# Side-chain changes in a minibinder against a cyanobacterial thioesterase-domain protein

The target is a putative thioesterase domain-containing protein from Cyanobacteriota: MTSDCTAVEQYLHEHIPISAAMAVTVSAIHPQVILSVPLQPNINHRQTGFGGSISTLAILSAWTFVHIQLQPLPKPYRIVIQDNSVEYLQPVTSDFEARCASPSPETWQRFLKILQRKGKSRIQLAAEVYAVDQLVGTFTGNYVALDIQKA

The starting design is a helical minibinder of 91 residues: MEKLYKGKSPQEYAKAFLDEAEKYLNGSKPLSESFFKDWNKFSYLFDKGIKKDPSVSDDIKKKYEKLDEIADDVFDKYNGYDEKYDRVENQ

Predicted complex (target, then binder):
Amino acid sequence: MTSDCTAVEQYLHEHIPISAAMAVTVSAIHPQVILSVPLQPNINHRQTGFGGSISTLAILSAWTFVHIQLQPLPKPYRIVIQDNSVEYLQPVTSDFEARCASPSPETWQRFLKILQRKGKSRIQLAAEVYAVDQLVGTFTGNYVALDIQKA
Amino acid sequence: MEKLYKGKSPQEYAKAFLDEAEKYLNGSKPLSESFFKDWNKFSYLFDKGIKKDPSVSDDIKKKYEKLDEIADDVFDKYNGYDEKYDRVENQ
Repeated sequence: MTSDCTAVEQYLHEHIPISAAMAVTVSAIHPQVILSVPLQPNINHRQTGFGGSISTLAILSAWTFVHIQLQPLPKPYRIVIQDNSVEYLQPVTSDFEARCASPSPETWQRFLKILQRKGKSRIQLAAEVYAVDQLVGTFTGNYVALDIQKA
Repeated sequence: MEKLYKGKSPQEYAKAFLDEAEKYLNGSKPLSESFFKDWNKFSYLFDKGIKKDPSVSDDIKKKYEKLDEIADDVFDKYNGYDEKYDRVENQ
């Protein structure tokens, strides 16, 4: 039986093909979403982690969190990122992973309540990027969910 | 604002919070990030437990529902969300 991580990973590769090119794996979805990549396909010309891959992995970790949380709901939603900020703290010389911070229950409940009431809602999410145990990047992003049938 | 619950019945706590929150939501007091944080915490506690307490009157439930819908609109305007939604929807 394929684990939930494998199913989410296959979904990402199928619907967001750049995640396959980056060799993204879903290392965890509970209690925290963790997406991981090997260094090699994600290097820059200096042989360290490419800033674009670092940013994309963080973006995908929070996107995946929202996707997983909305998937059981009866209505289909579109999830887009509106804007984000990434800070690159040091060169990345190993495989790396993005760990999405779960929002508070209060923030998540408000996001859902507005989404159900108005058909669109915004939530700010955060993630941290680690190379092994070293913090190498920080991320915040504003995500919007839209009811496909009301759009 | 979380400490307002200590020593009060759910009815007394909810009334006090909603009377104060109304001043922010109707523009009598300035909005802030801390107000919205307090509102979100209250709203969560209300939906999960306070509204189910036998002491909480229908009048308080009606006031909460009215203010909650107003808060959605006020929150969107305060953060500029309406403008940002338009940009995303048009992309």

The site has a helical part, rich in basic residues (R110, K113, R117 and K118) set around the hydrophobic I114, and a neighbouring strand surface that includes Q82, K120, R122 and V144. In the starting design, binder helix 2 lies against the target from P105 to K113, helix 3 presents acidic side chains to the basic residues, and helix 4 reaches target R122. All structures are models, and whether a change helps or harms binding is a computed prediction that no experiment has checked.

## Step 1. D68->E

The change D68->E is disfavored by the calculation. In the parent sequence, meaning the best design so far, D68 on helix 3 forms salt bridges with target R110, K113 and R117. Glutamate keeps the charge but adds a methylene group, which may carry the carboxylate out of register with this cluster. The variant cannot be placed reliably on the target, so its contacts are unknown. D68 stays.

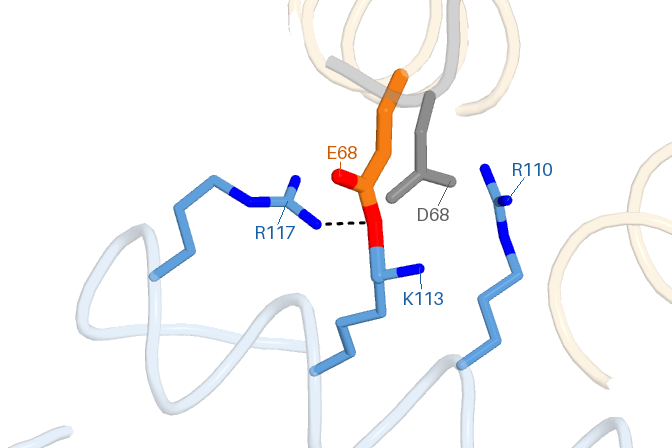
D68->E beside target R110, K113 and R117, with the old side chain in gray, the new one in orange and target residues in blue. In every panel, a dashed line is a polar contact in that particular model; only those that persist from model to model count as bonds in the text.

## Step 2. Y81->N

For Y81->N, on helix 4, the predicted effect is strongly positive. Tyrosine rests against target R122, whereas asparagine both touches it and hydrogen bonds to it. Elsewhere, binder K84 meets target R122, binder V88 meets target V144, and binder N40 gains a hydrogen bond to target R110. The smaller polar residue probably lets helix 4 settle onto the strands. N81 enters the parent sequence.

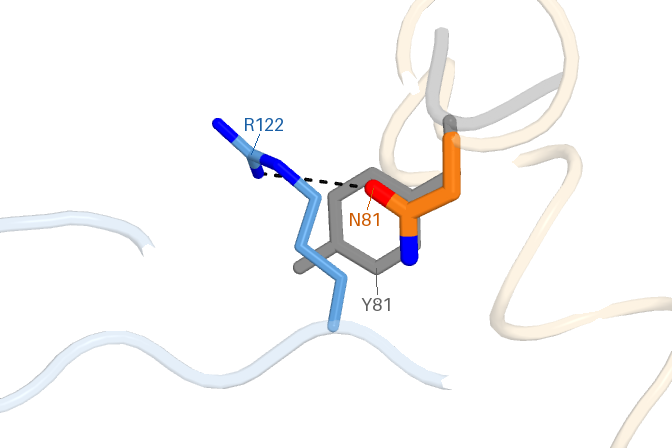
Y81->N shown with target R122.

## Step 3. D72->I

The calculation favors D72->I. On helix 3, the aspartate forms salt bridges with target R110 and R117 but also lies against the nonpolar I114. Isoleucine gives up those bridges and packs against I114, R117 and K118, plausibly a better match for a patch made of an isoleucine and the aliphatic stems of basic residues. Binder E69 now pairs with target R117, while binder D73 loses its bridge to target K118. I72 is carried forward.

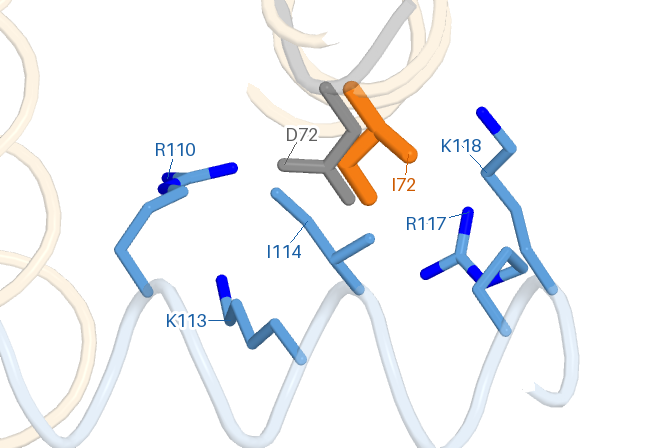
D72->I among target R110, K113, I114, R117 and K118.

## Step 4. N81->W

N81->W has a negative predicted effect. Tryptophan keeps contact with target R122 and extends to target Q82, but binder K84 leaves R122 and binder E69 no longer packs against target R117. Taken with the earlier tyrosine, this suggests that a large ring here hinders the seating of helix 4. The parent sequence retains N81.

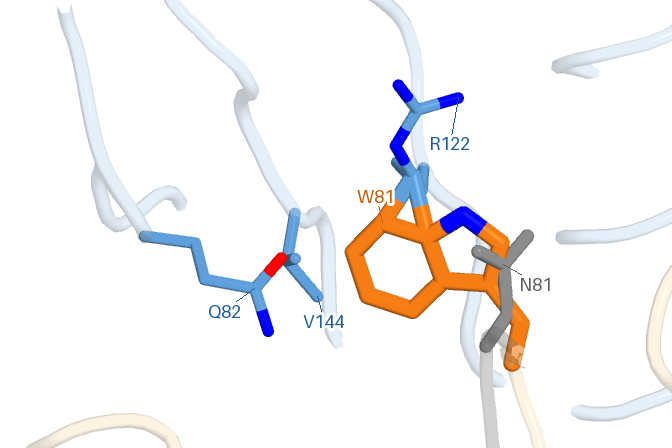
N81->W with target Q82, R122 and V144.

## Step 5. K41->N

The helix 2 change K41->N is strongly disfavored by the calculation. Lysine lies against target E106, which the shorter asparagine hardly reaches. Binder N40 also loses contact with E106, and target K118 switches its salt bridge from binder D76 to D73. A long, positive side chain likely suits this acidic spot, although length and charge are not tested separately. K41 remains.

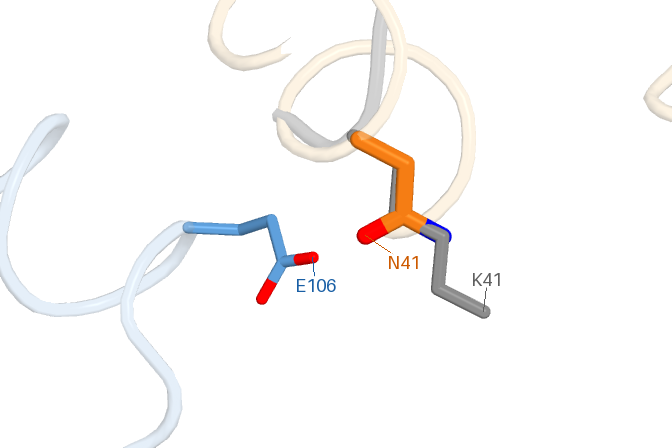
K41->N next to target E106.

## Step 6. E69->D

With E69->D, the prediction is essentially unchanged. The glutamate on helix 3 both packs against target R117 and forms a salt bridge with it, while aspartate keeps only the bridge. The packing afforded by the longer chain thus appears to matter little. The parent sequence keeps E69.

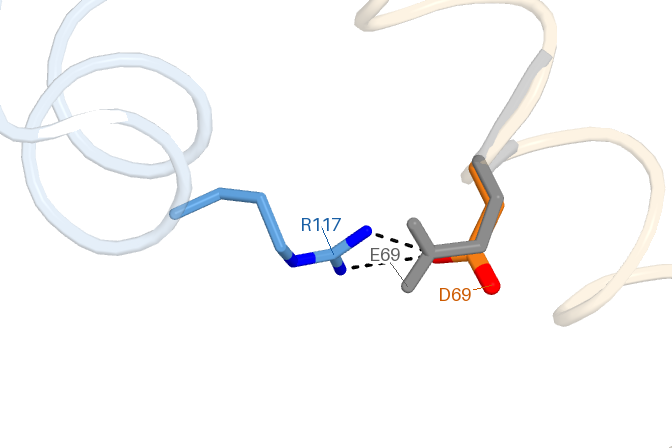
E69->D alongside target R117.

## Step 7. F75->D

The predicted effect of F75->D is strongly negative. The phenyl ring on helix 3 covers target I114, whereas aspartate only grazes I114 and R110. Contacts are also lost between binder N40 and target E106, and between binder N81 and target R122. Even on so basic a surface, a short carboxylate seems a poor replacement for hydrophobic packing, and the change is discarded.

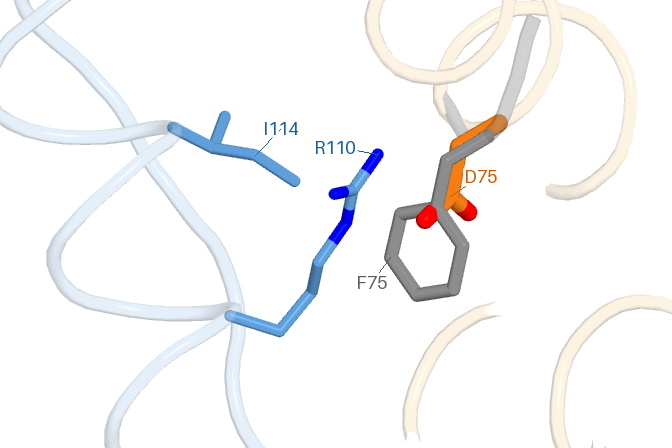
F75->D near target R110 and I114.

## Step 8. D82->W

D82->W, on binder helix 4, is disfavored by the calculation. Neither residue makes much direct contact: aspartate skims target K118, and tryptophan skims target R122. However, binder K84 loses its backbone hydrogen bond with target Q82, and target K118 trades binder D76 for D73. The indole may disturb the helix's position, or the lost negative charge may matter near K118. Binder D82 is retained.

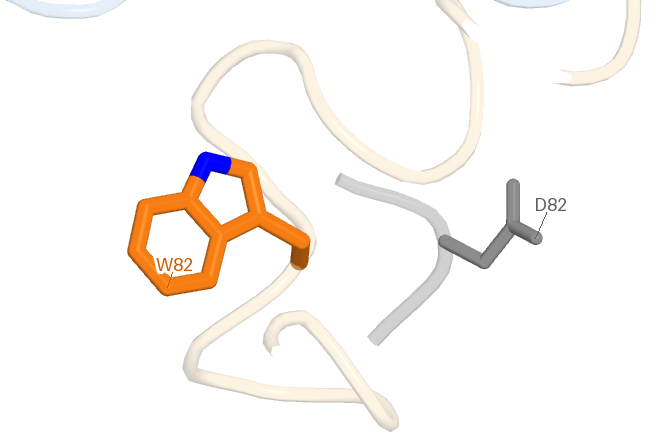
D82->W with the old binder superposed on the new pose and no target residue near enough to draw.

## Step 9. E69->G

The calculation is indifferent to E69->G. Glycine forfeits the salt bridge and nearly all contact with target R117, and binder Q91 loses a backbone hydrogen bond with target R78. Since the whole side chain can go at no evident cost, its bridge probably contributes little, as is common for ion pairs exposed to water. E69 stays in place.

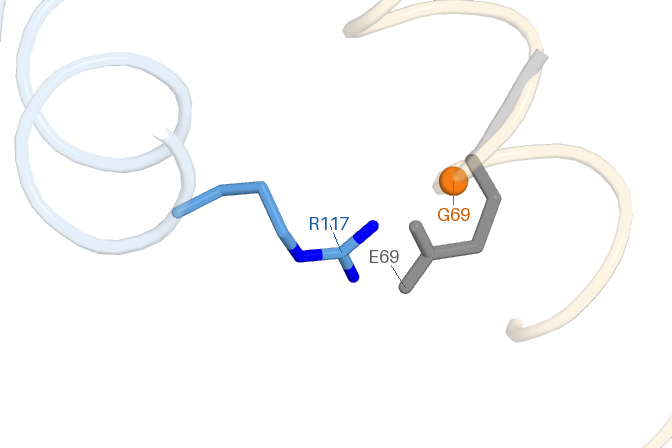
E69->G shown beside target R117.

## Step 10. W39->Y

For W39->Y, on helix 2, the predicted effect is positive. Both rings make only marginal contact with target R110, so their own contacts do not explain the result. Binder F75 now packs against R110, while binder Q91 loses its backbone hydrogen bond with target R78. The smaller ring may allow its neighbours a better fit around R110. Y39 joins N81 and I72 in the parent sequence.

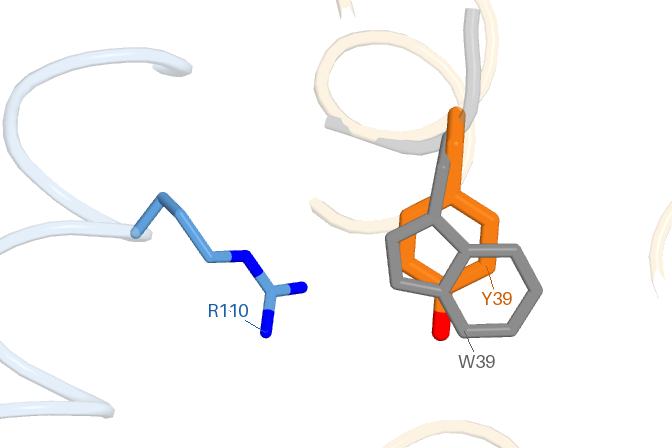
W39->Y in the vicinity of target R110.

## Step 11. F75->Y

F75->Y is neutral in the calculation. Tyrosine lies against target R110 and I114 just as phenylalanine does, and binder E89 gains packing against target K120. The shared aromatic ring appears to do the work, with the hydroxyl merely tolerated. The parent sequence continues with F75.

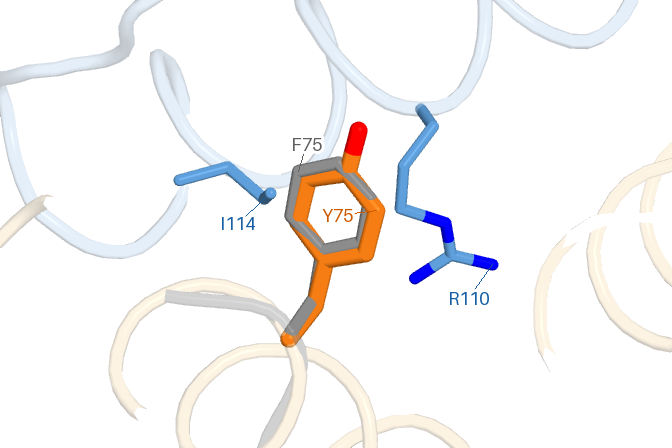
F75->Y with target R110 and I114.

## Step 12. A71->K

The calculation strongly disfavors A71->K. Alanine and lysine alike scarcely contact target R110 from this position on helix 3, yet binder N40 and S43 both lose their hydrogen bonds to it, and N40 parts from target E106. A long cationic side chain may crowd or repel R110 and so disrupt its pairing with helix 2. A71 is kept.

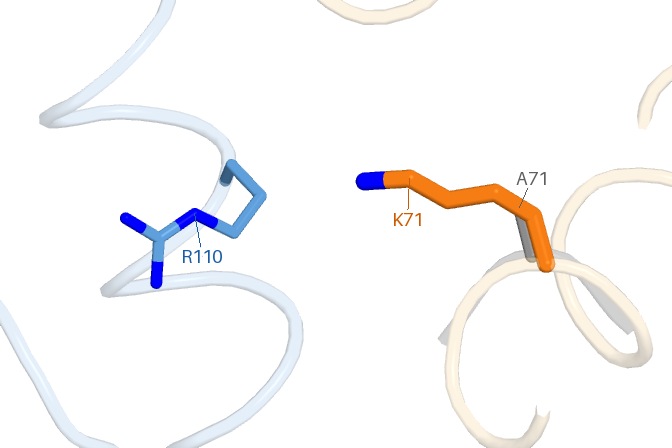
A71->K close to target R110.

## Step 13. E69->R

E69->R leaves the prediction about where it was. The salt bridge with target R117 gives way to packing between arginines, with their like charges close together. Binder I72 gains contact with target K113, and binder K41 loses contact with target E106. Tolerance of a reversed charge strengthens the inference that position 69 is permissive. The change is not adopted.

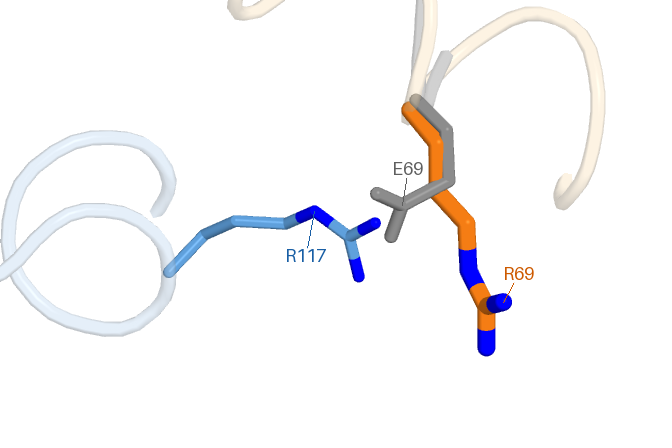
E69->R next to target R117.

## Step 14. F75->D

Made again, now in the parent sequence containing Y39, F75->D has a strongly negative predicted effect. The ring's packing against target R110 and I114 shrinks to a glancing contact with I114. Binder S43 loses hydrogen bonds to target Q109 and R110, and new packing of binder Y39 against R110 does not compensate. The preference for a ring over aspartate holds in both backgrounds, and F75 remains.

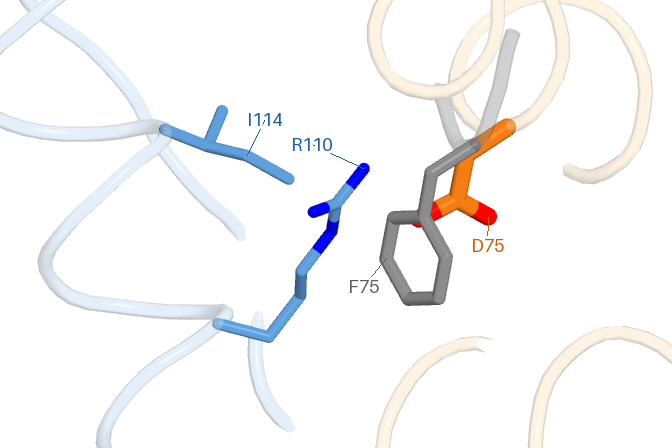
F75->D drawn with target R110 and I114.

## Step 15. E89->V

E89->V is neither favored nor disfavored by the calculation. On helix 4, glutamate forms a salt bridge with target K120 and touches target L146, whereas valine packs against both. Nonpolar contact may offset the lost ion pair, although contacts also shift along helices 2 and 3, so the balance need not be local. E89 is retained.

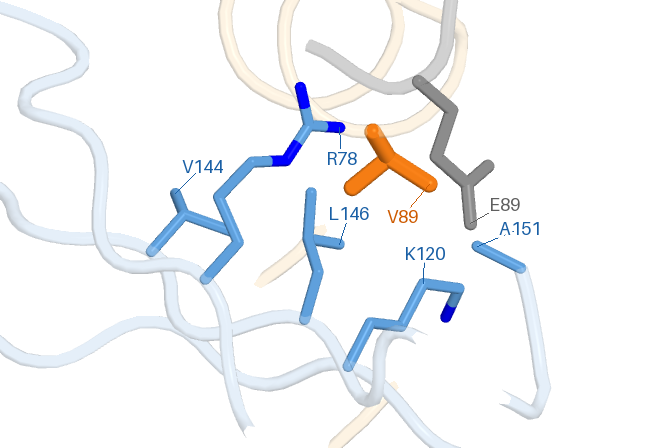
E89->V amid target R78, K120, V144, L146 and A151.

## Step 16. K84->N

The predicted effect of K84->N is negligible. The lysine on helix 4 packs against target Q82 and R122 and makes a backbone hydrogen bond with Q82, but it brings a positive charge near R122. Asparagine keeps only the packing against Q82, and binder N81 also loses contact with R122. Relief of repulsion may roughly cancel these losses. The parent sequence is unchanged.

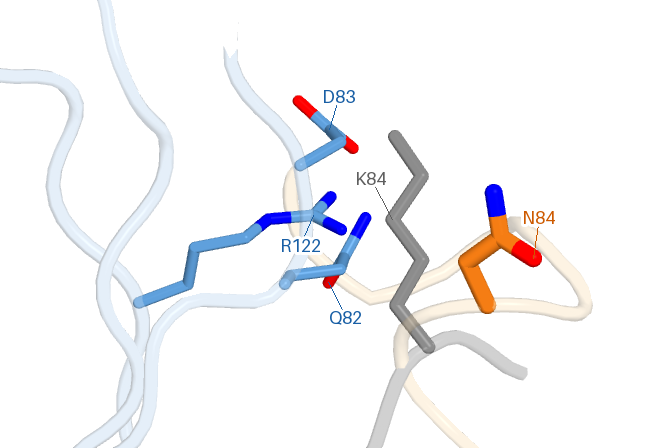
K84->N with target Q82, D83 and R122.

## The final design and the preferences of the site

The best design carries W39->Y + D72->I + Y81->N and is strongly favored over the start by the calculation: MEKLYKGKSPQEYAKAFLDEAEKYLNGSKPLSESFFKDYNKFSYLFDKGIKKDPSVSDDIKKKYEKLDEIAIDVFDKYNGNDEKYDRVENQ

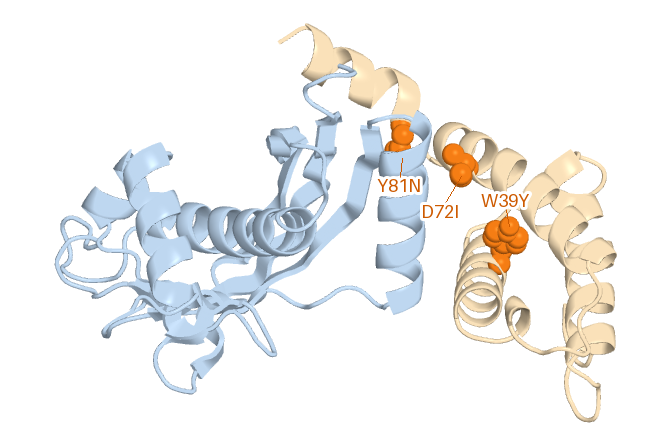
The final complex, with the target in pale blue, the binder in pale orange and the side chains that differ from the start as orange spheres.

The predictions favor a hydrophobic centre within a charged, polar rim. Target I114 is best met by isoleucine at binder position 72 and by phenylalanine or tyrosine at 75. Around this centre, binder D47, D68, D73, D76 and D82 pair with the target's basic helix, and binder N40 and S43 hydrogen bond to target R110, although most of these positions are not varied. Binder position 68 prefers aspartate to glutamate, 41 prefers lysine to asparagine opposite target E106, and 39 prefers tyrosine to tryptophan. On the strand side, a small polar residue is favored at binder position 81 beside target R122, with binder Y85 and V88 covering target V144.

Binder position 69 accepts every replacement tried, and 84 and 89 each tolerate the one tested, so a modelled salt bridge or hydrogen bond does not by itself show that a residue matters. The predictions argue against aspartate facing target I114, lysine in place of the small binder A71, large rings at binder position 81 and tryptophan at binder position 82.